Designing an antibody Fv against PTRHD1

The target is the putative peptidyl-tRNA hydrolase PTRHD1 from mosquitoes (Culicidae).

Target sequence, whose residues carry no prefix: MAAKLYMYIIVNGEIAKTWPKGALIAQCCHAVACTFHLYGSDSEYSEYFNDLDNMHKVVLEAPDATKLLGLGEALQQGDIKHKVWIEQPENIPTCIAVKPYRKEVVQKYVKKFKLLS

Starting Fv, with heavy (H:) and light (L:) chains each numbered sequentially: VH: DVQLQESGPSLVKPSQTLSLTCSVTGDSITDYQWSWIRKFPGNRLEYMGYVNYDGSTYYNPSLKSRISITRDTSKNQYYLDLNSVTTEDTATYYCANMAQGYWGQGTLVTVSA VL: DIVLTQSPATLSVTPGNSVSLSCRASQSVGFRLHWYQQKSHESPRLLIKATIVRESGIPSRFSGSGSGTDFTLSINSVETEDFGMYFCQQTQQLPYTFGGGTKLEIK

Predicted complex (target, then binder):
């Protein structure tokens, strides 16, 4: 059987500490919905949705907006499909959602970030 | 430390194929994305294309019919072939991992009869 | 292709003064705008990535700002080693593109 697909979500740690929980969750929802809109025709999404009860996600924390933007650029230039969510009107990078991939494809980019707790 | 080094001929005749090698140390070319960029006389930079971690490639459409980027993972090298060159292809050619900020020193290739 | 227009083409400055270099994109690139320095006979050196992220080893007198289509590289108190070419680059969409450059020279 093929290895499982995961969506990585990386949150701006400064907003994770300072924003209400509902606002933080909405940011992640925005980014996830956007990645599906942009890349939902990719075969990984078809496979990811084959088992709707087991759509695995890993939620990580980047220290601040600078580290989050740096990660977004590394993903972009590695052709790792993702969305960096910029919250308006504040113009704040809040999170990144990565398209479903096998873990080993994305893990090298995110290995320095810890689980959001 | 990651290092990239271009090698190949410095002079190529028109209509021939320009072939360059990028030797990578300190990282595996099966990770990240590995690019070719060139700088023309007059300081114009052009992104030529890449080979990705999985071996997939992208070529700038302006070069698509003439460019090929390949790799040899056992040597940790990737290559540029540019066919049917003209004097307009005279440039300094760089290999790079731009996401990590690593660039080779560049190699000037002159196309002349 | 996304066209990046840098201005001015040449900027003459007395060391110690501050300058701003402009890069304008033909369409939005979000925050995916990067700044390089290139001195004679050297490879490009990444200064700032993703508009604001200063690379390791880059002096704090370099800073980036902007978003969307209008971007600025600022150099506070220019030093003699700062003279050379400066290029902006976008990675929002392929092919990635570079600006035409700004030459920073001694007045």
């Amino acid at each position: 059987m093929a290895a499982k697909l995961y969506m990585y979500i990386i949150v701006n740690g400064e907003i994770a500490k300072t924003w209400p929980k509902g606002a933080l969750i909405a940011q992640c929802c925005h980014a996830v919905a956007c990645t599906f809109h942009l890349y939902g025709s990719d075969s990984e999404y078809s496979e990811y949705f084959n088992d709707l009860d087991n759509m695995h996600k890993v939620v990580l924390e980047a220290p601040d907006a600078t580290k989050l933007l740096g990660l977004g650029e590394a993903l972009q230039q590695g052709d790792i499909k993702h969305k960096v969510w910029i919250e308006q009107p504040e113009n704040i990078p809040t999170c990144i959602a990565v398209k479903p991939y096998r873990k080993e494809v994305v893990q090298k980019y995110v290995k320095k970030f810890k689980l959001l707790s | 430390d990651v290092q990239l080094q271009e090698s190949g001929p410095s002079l190529v005749k028109p209509s021939q194929t320009l072939s360059l090698t990028c030797s990578v140390t300190g990282d595996s070319i099966t990770d990240y994305q590995w690019s070719w960029i060139r700088k023309f006389p007059g300081n114009r930079l052009e992104y030529m294309g890449y080979v990705n971690y999985d071996g997939s490639t992208y070529y700038n459409p302006s070069l698509k019919s003439r460019i090929s980027i390949t790799r040899d993972t056992s040597k940790n090298q990737y290559y540029l072939d540019l066919n049917s060159v003209t004097t307009e292809d005279t440039a300094t050619y760089y290999c790079a991992n731009m996401a990590q900020g690593y660039w080779g020193q560049g190699t000037l290739v002159t196309v002349s009869a | 292709d996304i066209v990046l227009t840098q201005s001015p083409a040449t900027l003459s400055v007395t060391p110690g003064n501050s300058v701003s270099l402009s890069c304008r994109a033909s369409q939005s690139v979000g925050f995916r705008l990067h700044w390089y320095q290139q001195k004679s006979h050297e490879s490009p050196r990444l200064l700032i990535k993703a508009t604001i992220v200063r690379e390791s080893g880059i002096p704090s007198r370099f800073s980036g700002s902007g978003s969307g289509t209008d971007f600025t590289l600022s150099i506070n108190s220019v030093e003699t080693e700062d003279f050379g070419m400066y290029f902006c680059q976008q990675t929002q969409q392929l092919p990635y593109t570079f600006g035409g450059g700004t030459k920073l020279e001694i007045k």

Every structure and every effect on binding here is computed, not measured, and reflects a prediction model's judgment of the interface.

What happens with H:Tyr32 to Asn and L:Arg32 to Gln, where the tyrosine rests on the target's Tyr109 and the arginine forms a salt bridge with Glu73, touches Gln76 and hydrogen-bonds to His82 and the Gly72 backbone? This candidate ranks far worse than the starting design. It cannot be placed reliably on the target. Both new side chains are smaller and may leave gaps, but either replacement could be responsible.

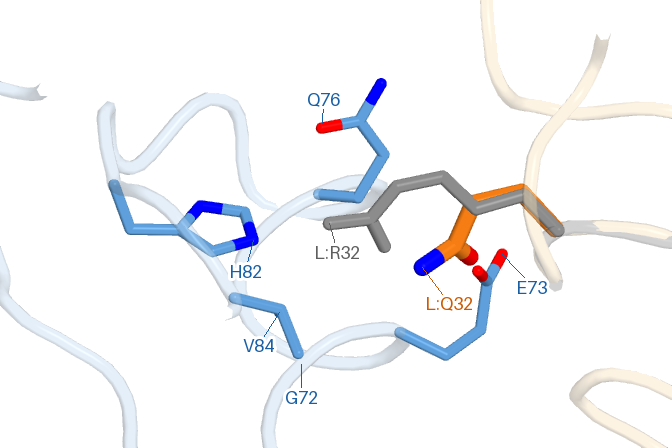
L:Arg32 to Gln is overlaid on the earlier pose, with the old side chain gray, the new one orange, and target residues including Glu73, Gln76 and His82 blue. Each close-up shows one of several predicted models, with close polar atoms joined by dashes; only those that persist from model to model count as bonds in the text.

How about H:Tyr53 to Ile, which alters a contact with Ile80 and Val105, together with L:Thr91 to Asp, where the threonine hydrogen-bonds to Glu73 and, through its backbone, to Gln76? The pair scores far below the starting design, and no dependable pose emerges. An aspartate beside Glu73 probably brings charge repulsion, though losing the aromatic ring may also matter.

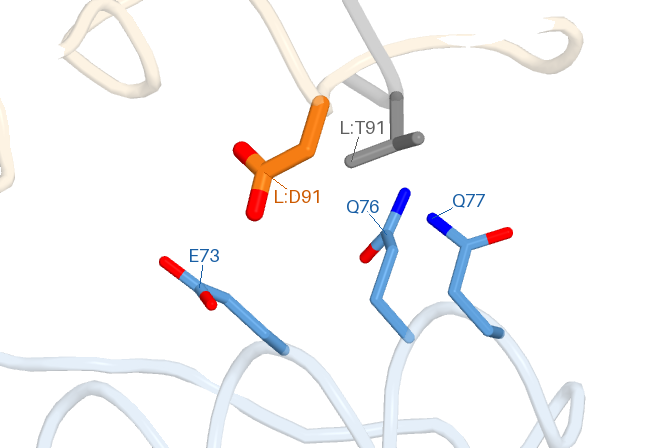
L:Thr91 to Asp is shown with Glu73, Gln76 and Gln77.

L:Leu94 has no lasting contact and L:Tyr96 only grazes Gln76 and Gln77, so what comes of L:Leu94 to Lys with L:Tyr96 to Arg? The candidate is predicted to bind better and becomes the best design so far. L:Lys94 forms a salt bridge with Asp79, and L:Arg96 hydrogen-bonds to the backbone and side chain of Gln77. H:Tyr50 gains a hydrogen bond to Asp79, while some packing elsewhere is lost. Long, positive side chains seem to suit this oxygen-rich patch, although the credit cannot be divided between them.

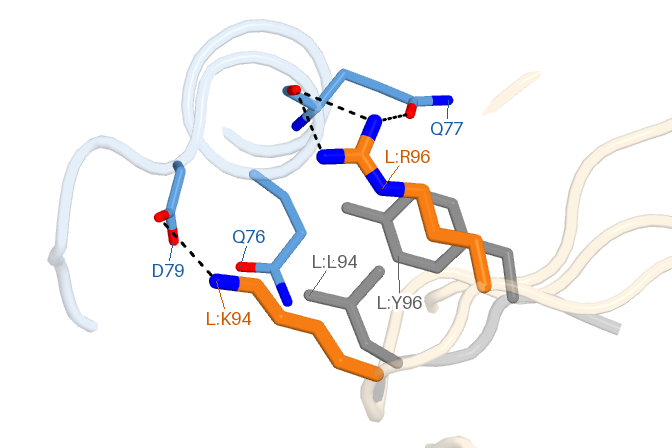
L:Leu94 to Lys and L:Tyr96 to Arg appear with Gln76, Gln77 and Asp79.

What does L:Phe31 to Tyr do to a ring lying against Leu69 and Val84? It ranks level with the best design so far and is not kept. Tyrosine covers the same hydrophobic residues, and its hydroxyl appears to add nothing.

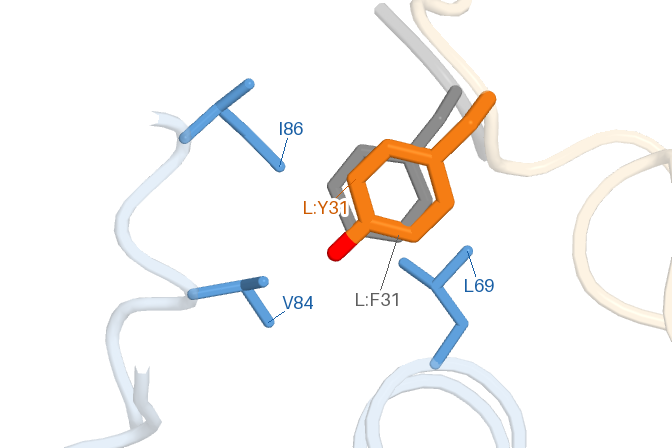
L:Phe31 to Tyr is shown with Leu69, Val84 and Ile86.

How does H:Tyr32 to Trp fare in CDR-H1, where the tyrosine leans on Lys108 and Tyr109? It scores above the best design so far and is carried forward. Tryptophan has the same partners, so the contacts alone do not explain the gain. Its broader ring may cover this helical surface more fully.

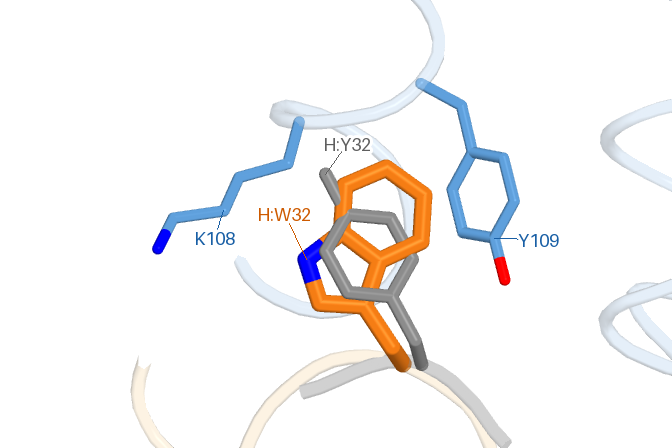
H:Tyr32 to Trp appears with Lys108 and Tyr109.

What follows from H:Tyr53 to Gly, beside Val105, and L:Arg32 to Pro, where the arginine engages Gly72, Glu73, Gln76 and His82? This candidate is predicted to bind far worse, and its position on the target is uncertain. Glycine offers no side chain for packing, and proline cannot donate hydrogen bonds. Either might also distort its loop.

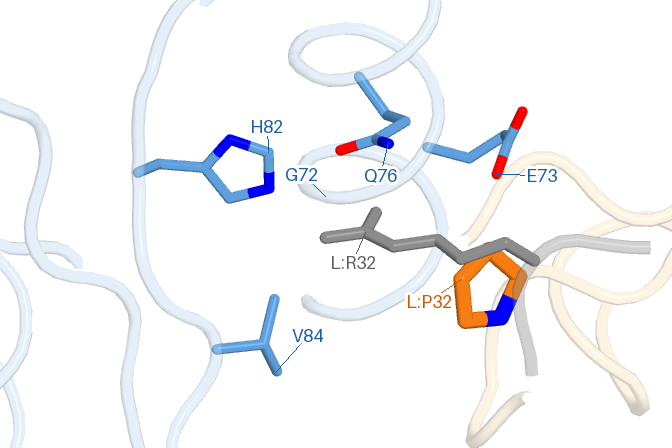
L:Arg32 to Pro is shown with Gly72, Glu73, Gln76 and His82.

What if H:Tyr53 to Ala, again at the Val105 contact, accompanies L:Gln92 to Leu, at a residue that just brushes Gln76? The result ranks far worse than the best design so far. Alanine loses hold of Val105, while leucine remains as marginal as the glutamine was. The missing ring is the likelier cause, though it is not tested alone.

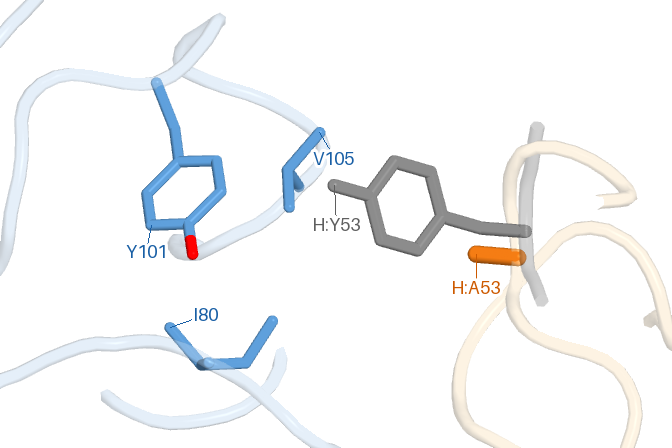
H:Tyr53 to Ala appears with Ile80, Tyr101 and Val105.

H:Tyr50 hydrogen-bonds to Asp79 from CDR-H2, so what is the effect of H:Tyr50 to Phe? The ranking hardly moves, and tyrosine stays. Without the hydroxyl, the ring only skims Asp79. That hydrogen bond seems dispensable, perhaps because L:Lys94 already pairs with the carboxylate.

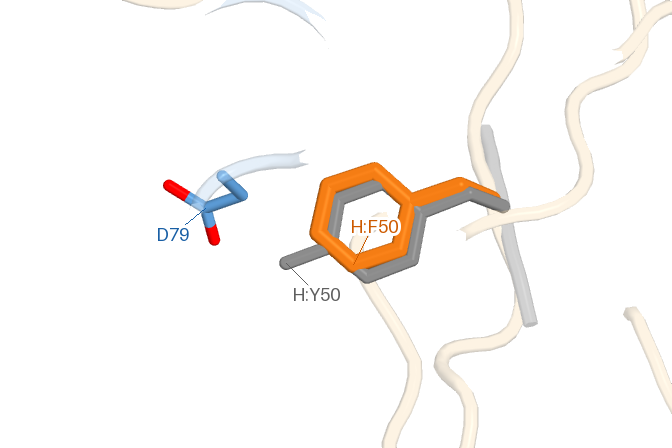
H:Tyr50 to Phe is shown with Asp79.

How does a candidate do with H:Asp31 to Glu, at a salt bridge to Lys108, and L:Arg96 to Ile, at a hydrogen bond to the Gln77 backbone? It scores far below the best design so far. Glutamate preserves the salt bridge, but isoleucine scarcely reaches Gln77. L:Arg32 also loses its hydrogen bond to Gln76, and L:Thr91 its packing against Gln77. This suggests, without proving, that losing the donor at L:96 does the damage.

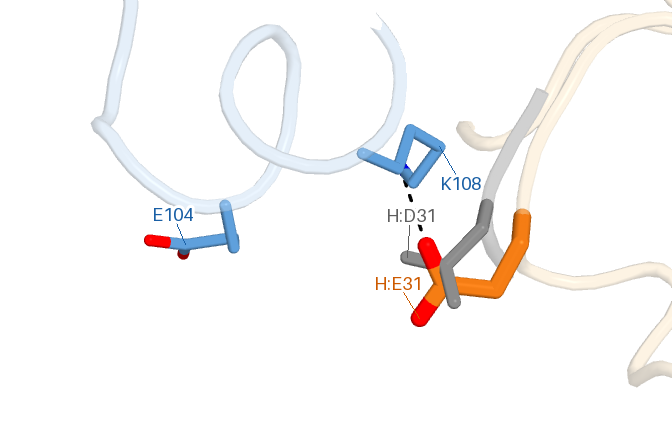
H:Asp31 to Glu appears with Glu104 and Lys108.

What about H:Asp27 to Pro, where the aspartate also forms a salt bridge with Lys108? The candidate is predicted to bind worse and is set aside. Proline makes no sustained contact with the target. The cost may come from the lost charge attraction or from a change in the shape of CDR-H1.

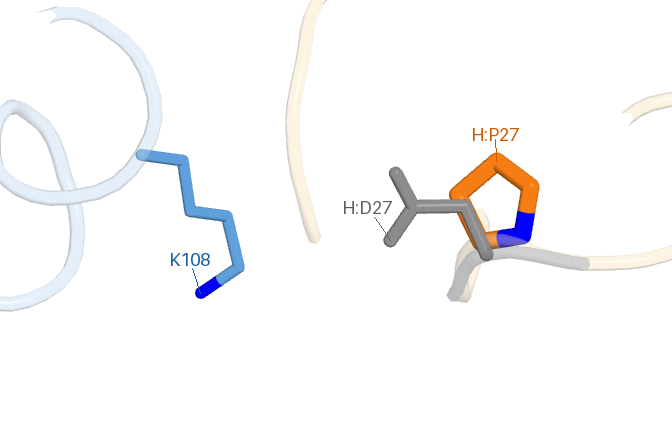
H:Asp27 to Pro is shown with Lys108.

Where do H:Gln33 to Leu and H:Met98 to Leu lead, given that the old residues sit against Gly78 and Gln77, respectively? Together they rank better, and both join the best design so far. H:Leu33 reaches Asp79 as well as Gly78, and H:Leu98 stays on Gln77. H:Tyr50 now packs against Asp79, and L:Arg96 against Gln77 in place of L:Thr91. The leucines may fit more snugly where the target's helix gives way to a loop, but their separate effects are unknown.

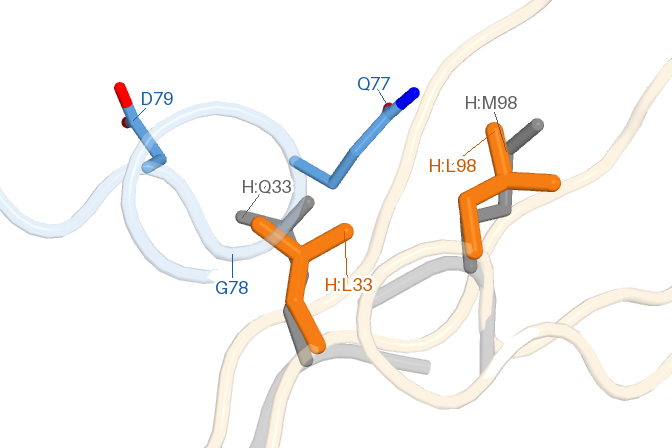
H:Gln33 to Leu and H:Met98 to Leu appear with Gln77, Gly78 and Asp79.

What does L:Gln92 to Glu bring to a position in glancing contact with Gln76? The candidate scores about the same and is not adopted. Glutamate is equally peripheral, and its charge apparently finds no partner.

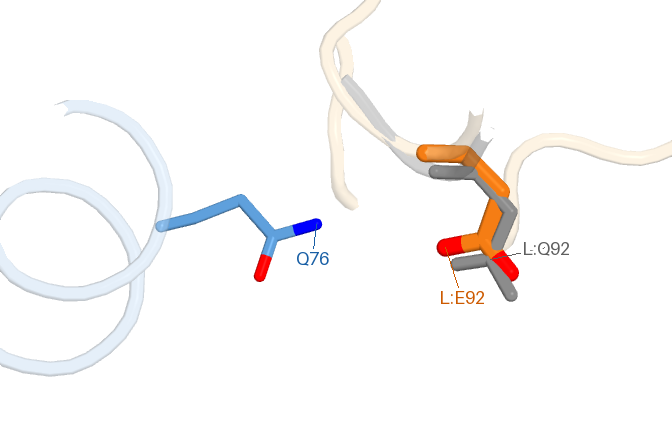
L:Gln92 to Glu is shown with Gln76.

What happens in CDR-L1 with L:Gly30 to Gln, at a residue without a regular partner, and L:Arg32 to Tyr, at one that bonds with Gly72, Glu73, Gln76 and His82? Predicted binding is essentially unchanged, and neither replacement is kept. Glutamine finds no partner either. Tyrosine gives up the Glu73 salt bridge and the hydrogen bonds to Gly72 and Gln76, yet still lies against Gln76 and hydrogen-bonds to His82. Reach and a polar tip may therefore matter more here than charge.

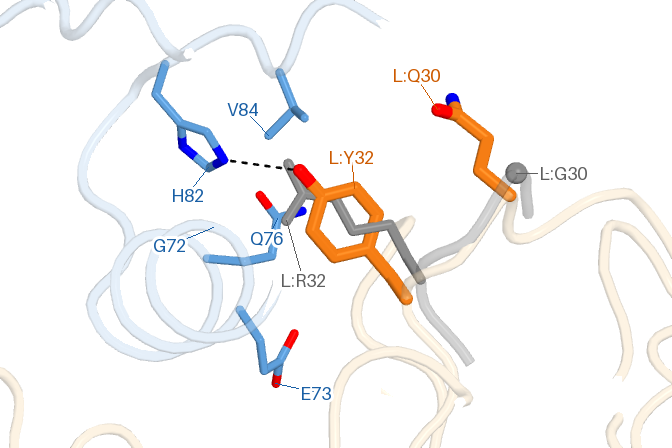
L:Gly30 to Gln and L:Arg32 to Tyr appear with Gly72, Glu73, Gln76 and His82.

How does L:Thr51 to Ala fare, at a CDR-L2 residue with no persistent target contact? It ranks alongside the best design so far, which keeps its threonine. Alanine also stays clear of the target, which probably explains the tie.

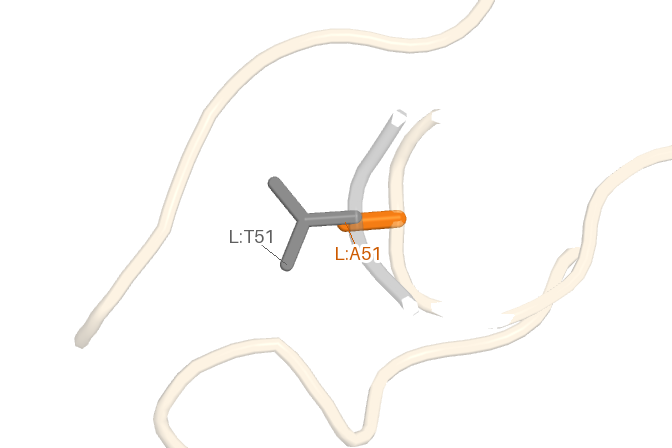
L:Thr51 to Ala is shown with no target residue near enough to draw.

What results from combining H:Gly101 to Pro, where the glycine does not engage the target, with L:Gln92 to Glu, on the fringe of Gln76? The candidate is predicted to bind about equally well, so the best design so far stands. Proline gains no contact and glutamate only grazes Gln76, consistent with both lying outside the core of the interface.

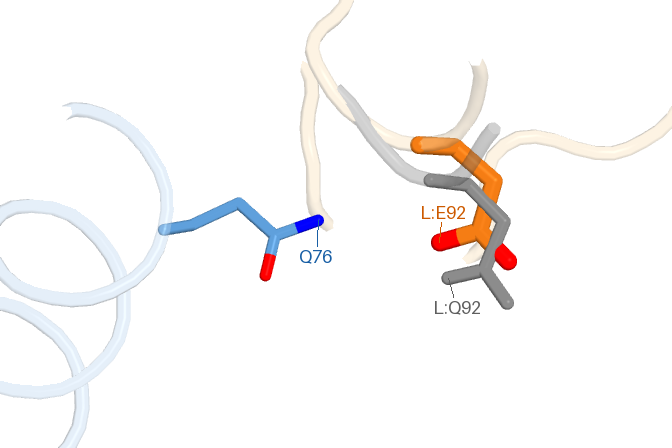
L:Gln92 to Glu appears with Gln76.

The best design overall carries H:Tyr32 to Trp, H:Gln33 to Leu, H:Met98 to Leu, L:Leu94 to Lys and L:Tyr96 to Arg. It ranks far better than the starting design, and its interface is predicted with confidence.

Its sequence is: VH: DVQLQESGPSLVKPSQTLSLTCSVTGDSITDWLWSWIRKFPGNRLEYMGYVNYDGSTYYNPSLKSRISITRDTSKNQYYLDLNSVTTEDTATYYCANLAQGYWGQGTLVTVSA VL: DIVLTQSPATLSVTPGNSVSLSCRASQSVGFRLHWYQQKSHESPRLLIKATIVRESGIPSRFSGSGSGTDFTLSINSVETEDFGMYFCQQTQQKPRTFGGGTKLEIK

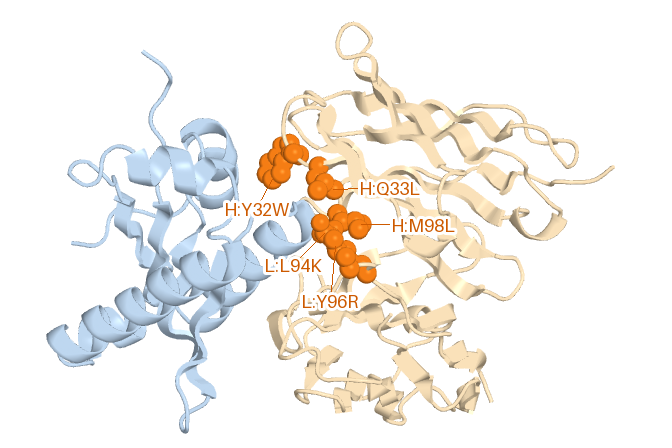
The final complex shows the target in pale blue and the binder in pale orange, with side chains that differ from the start as orange spheres.

The predictions favor a binder that surrounds the target's stretch from Glu73 to Asp79 with hydrogen-bond donors and positive charge: L:His34 and L:Thr91 at Glu73, L:Arg96 at the backbone of Gln76 and Gln77, and L:Lys94 at Asp79. Position L:32 appears to need a large side chain with a polar tip, arginine or tyrosine, that reaches Gln76 and His82. Leucines at H:33 and H:98 supply packing from Gln77 to Asp79.

Around that center, they favor rings, with tryptophan at H:32 against Lys108 and Tyr109, tyrosine at H:53 against Val105, and phenylalanine or tyrosine at L:31 against Leu69 and Val84. They also favor keeping acidic residues near Lys108, at H:31 and H:27, and avoiding proline at the latter. On the less certain evidence of paired replacements, they argue against smaller side chains at H:32, H:53 or L:32, an acid at L:91 and a nonpolar residue at L:96.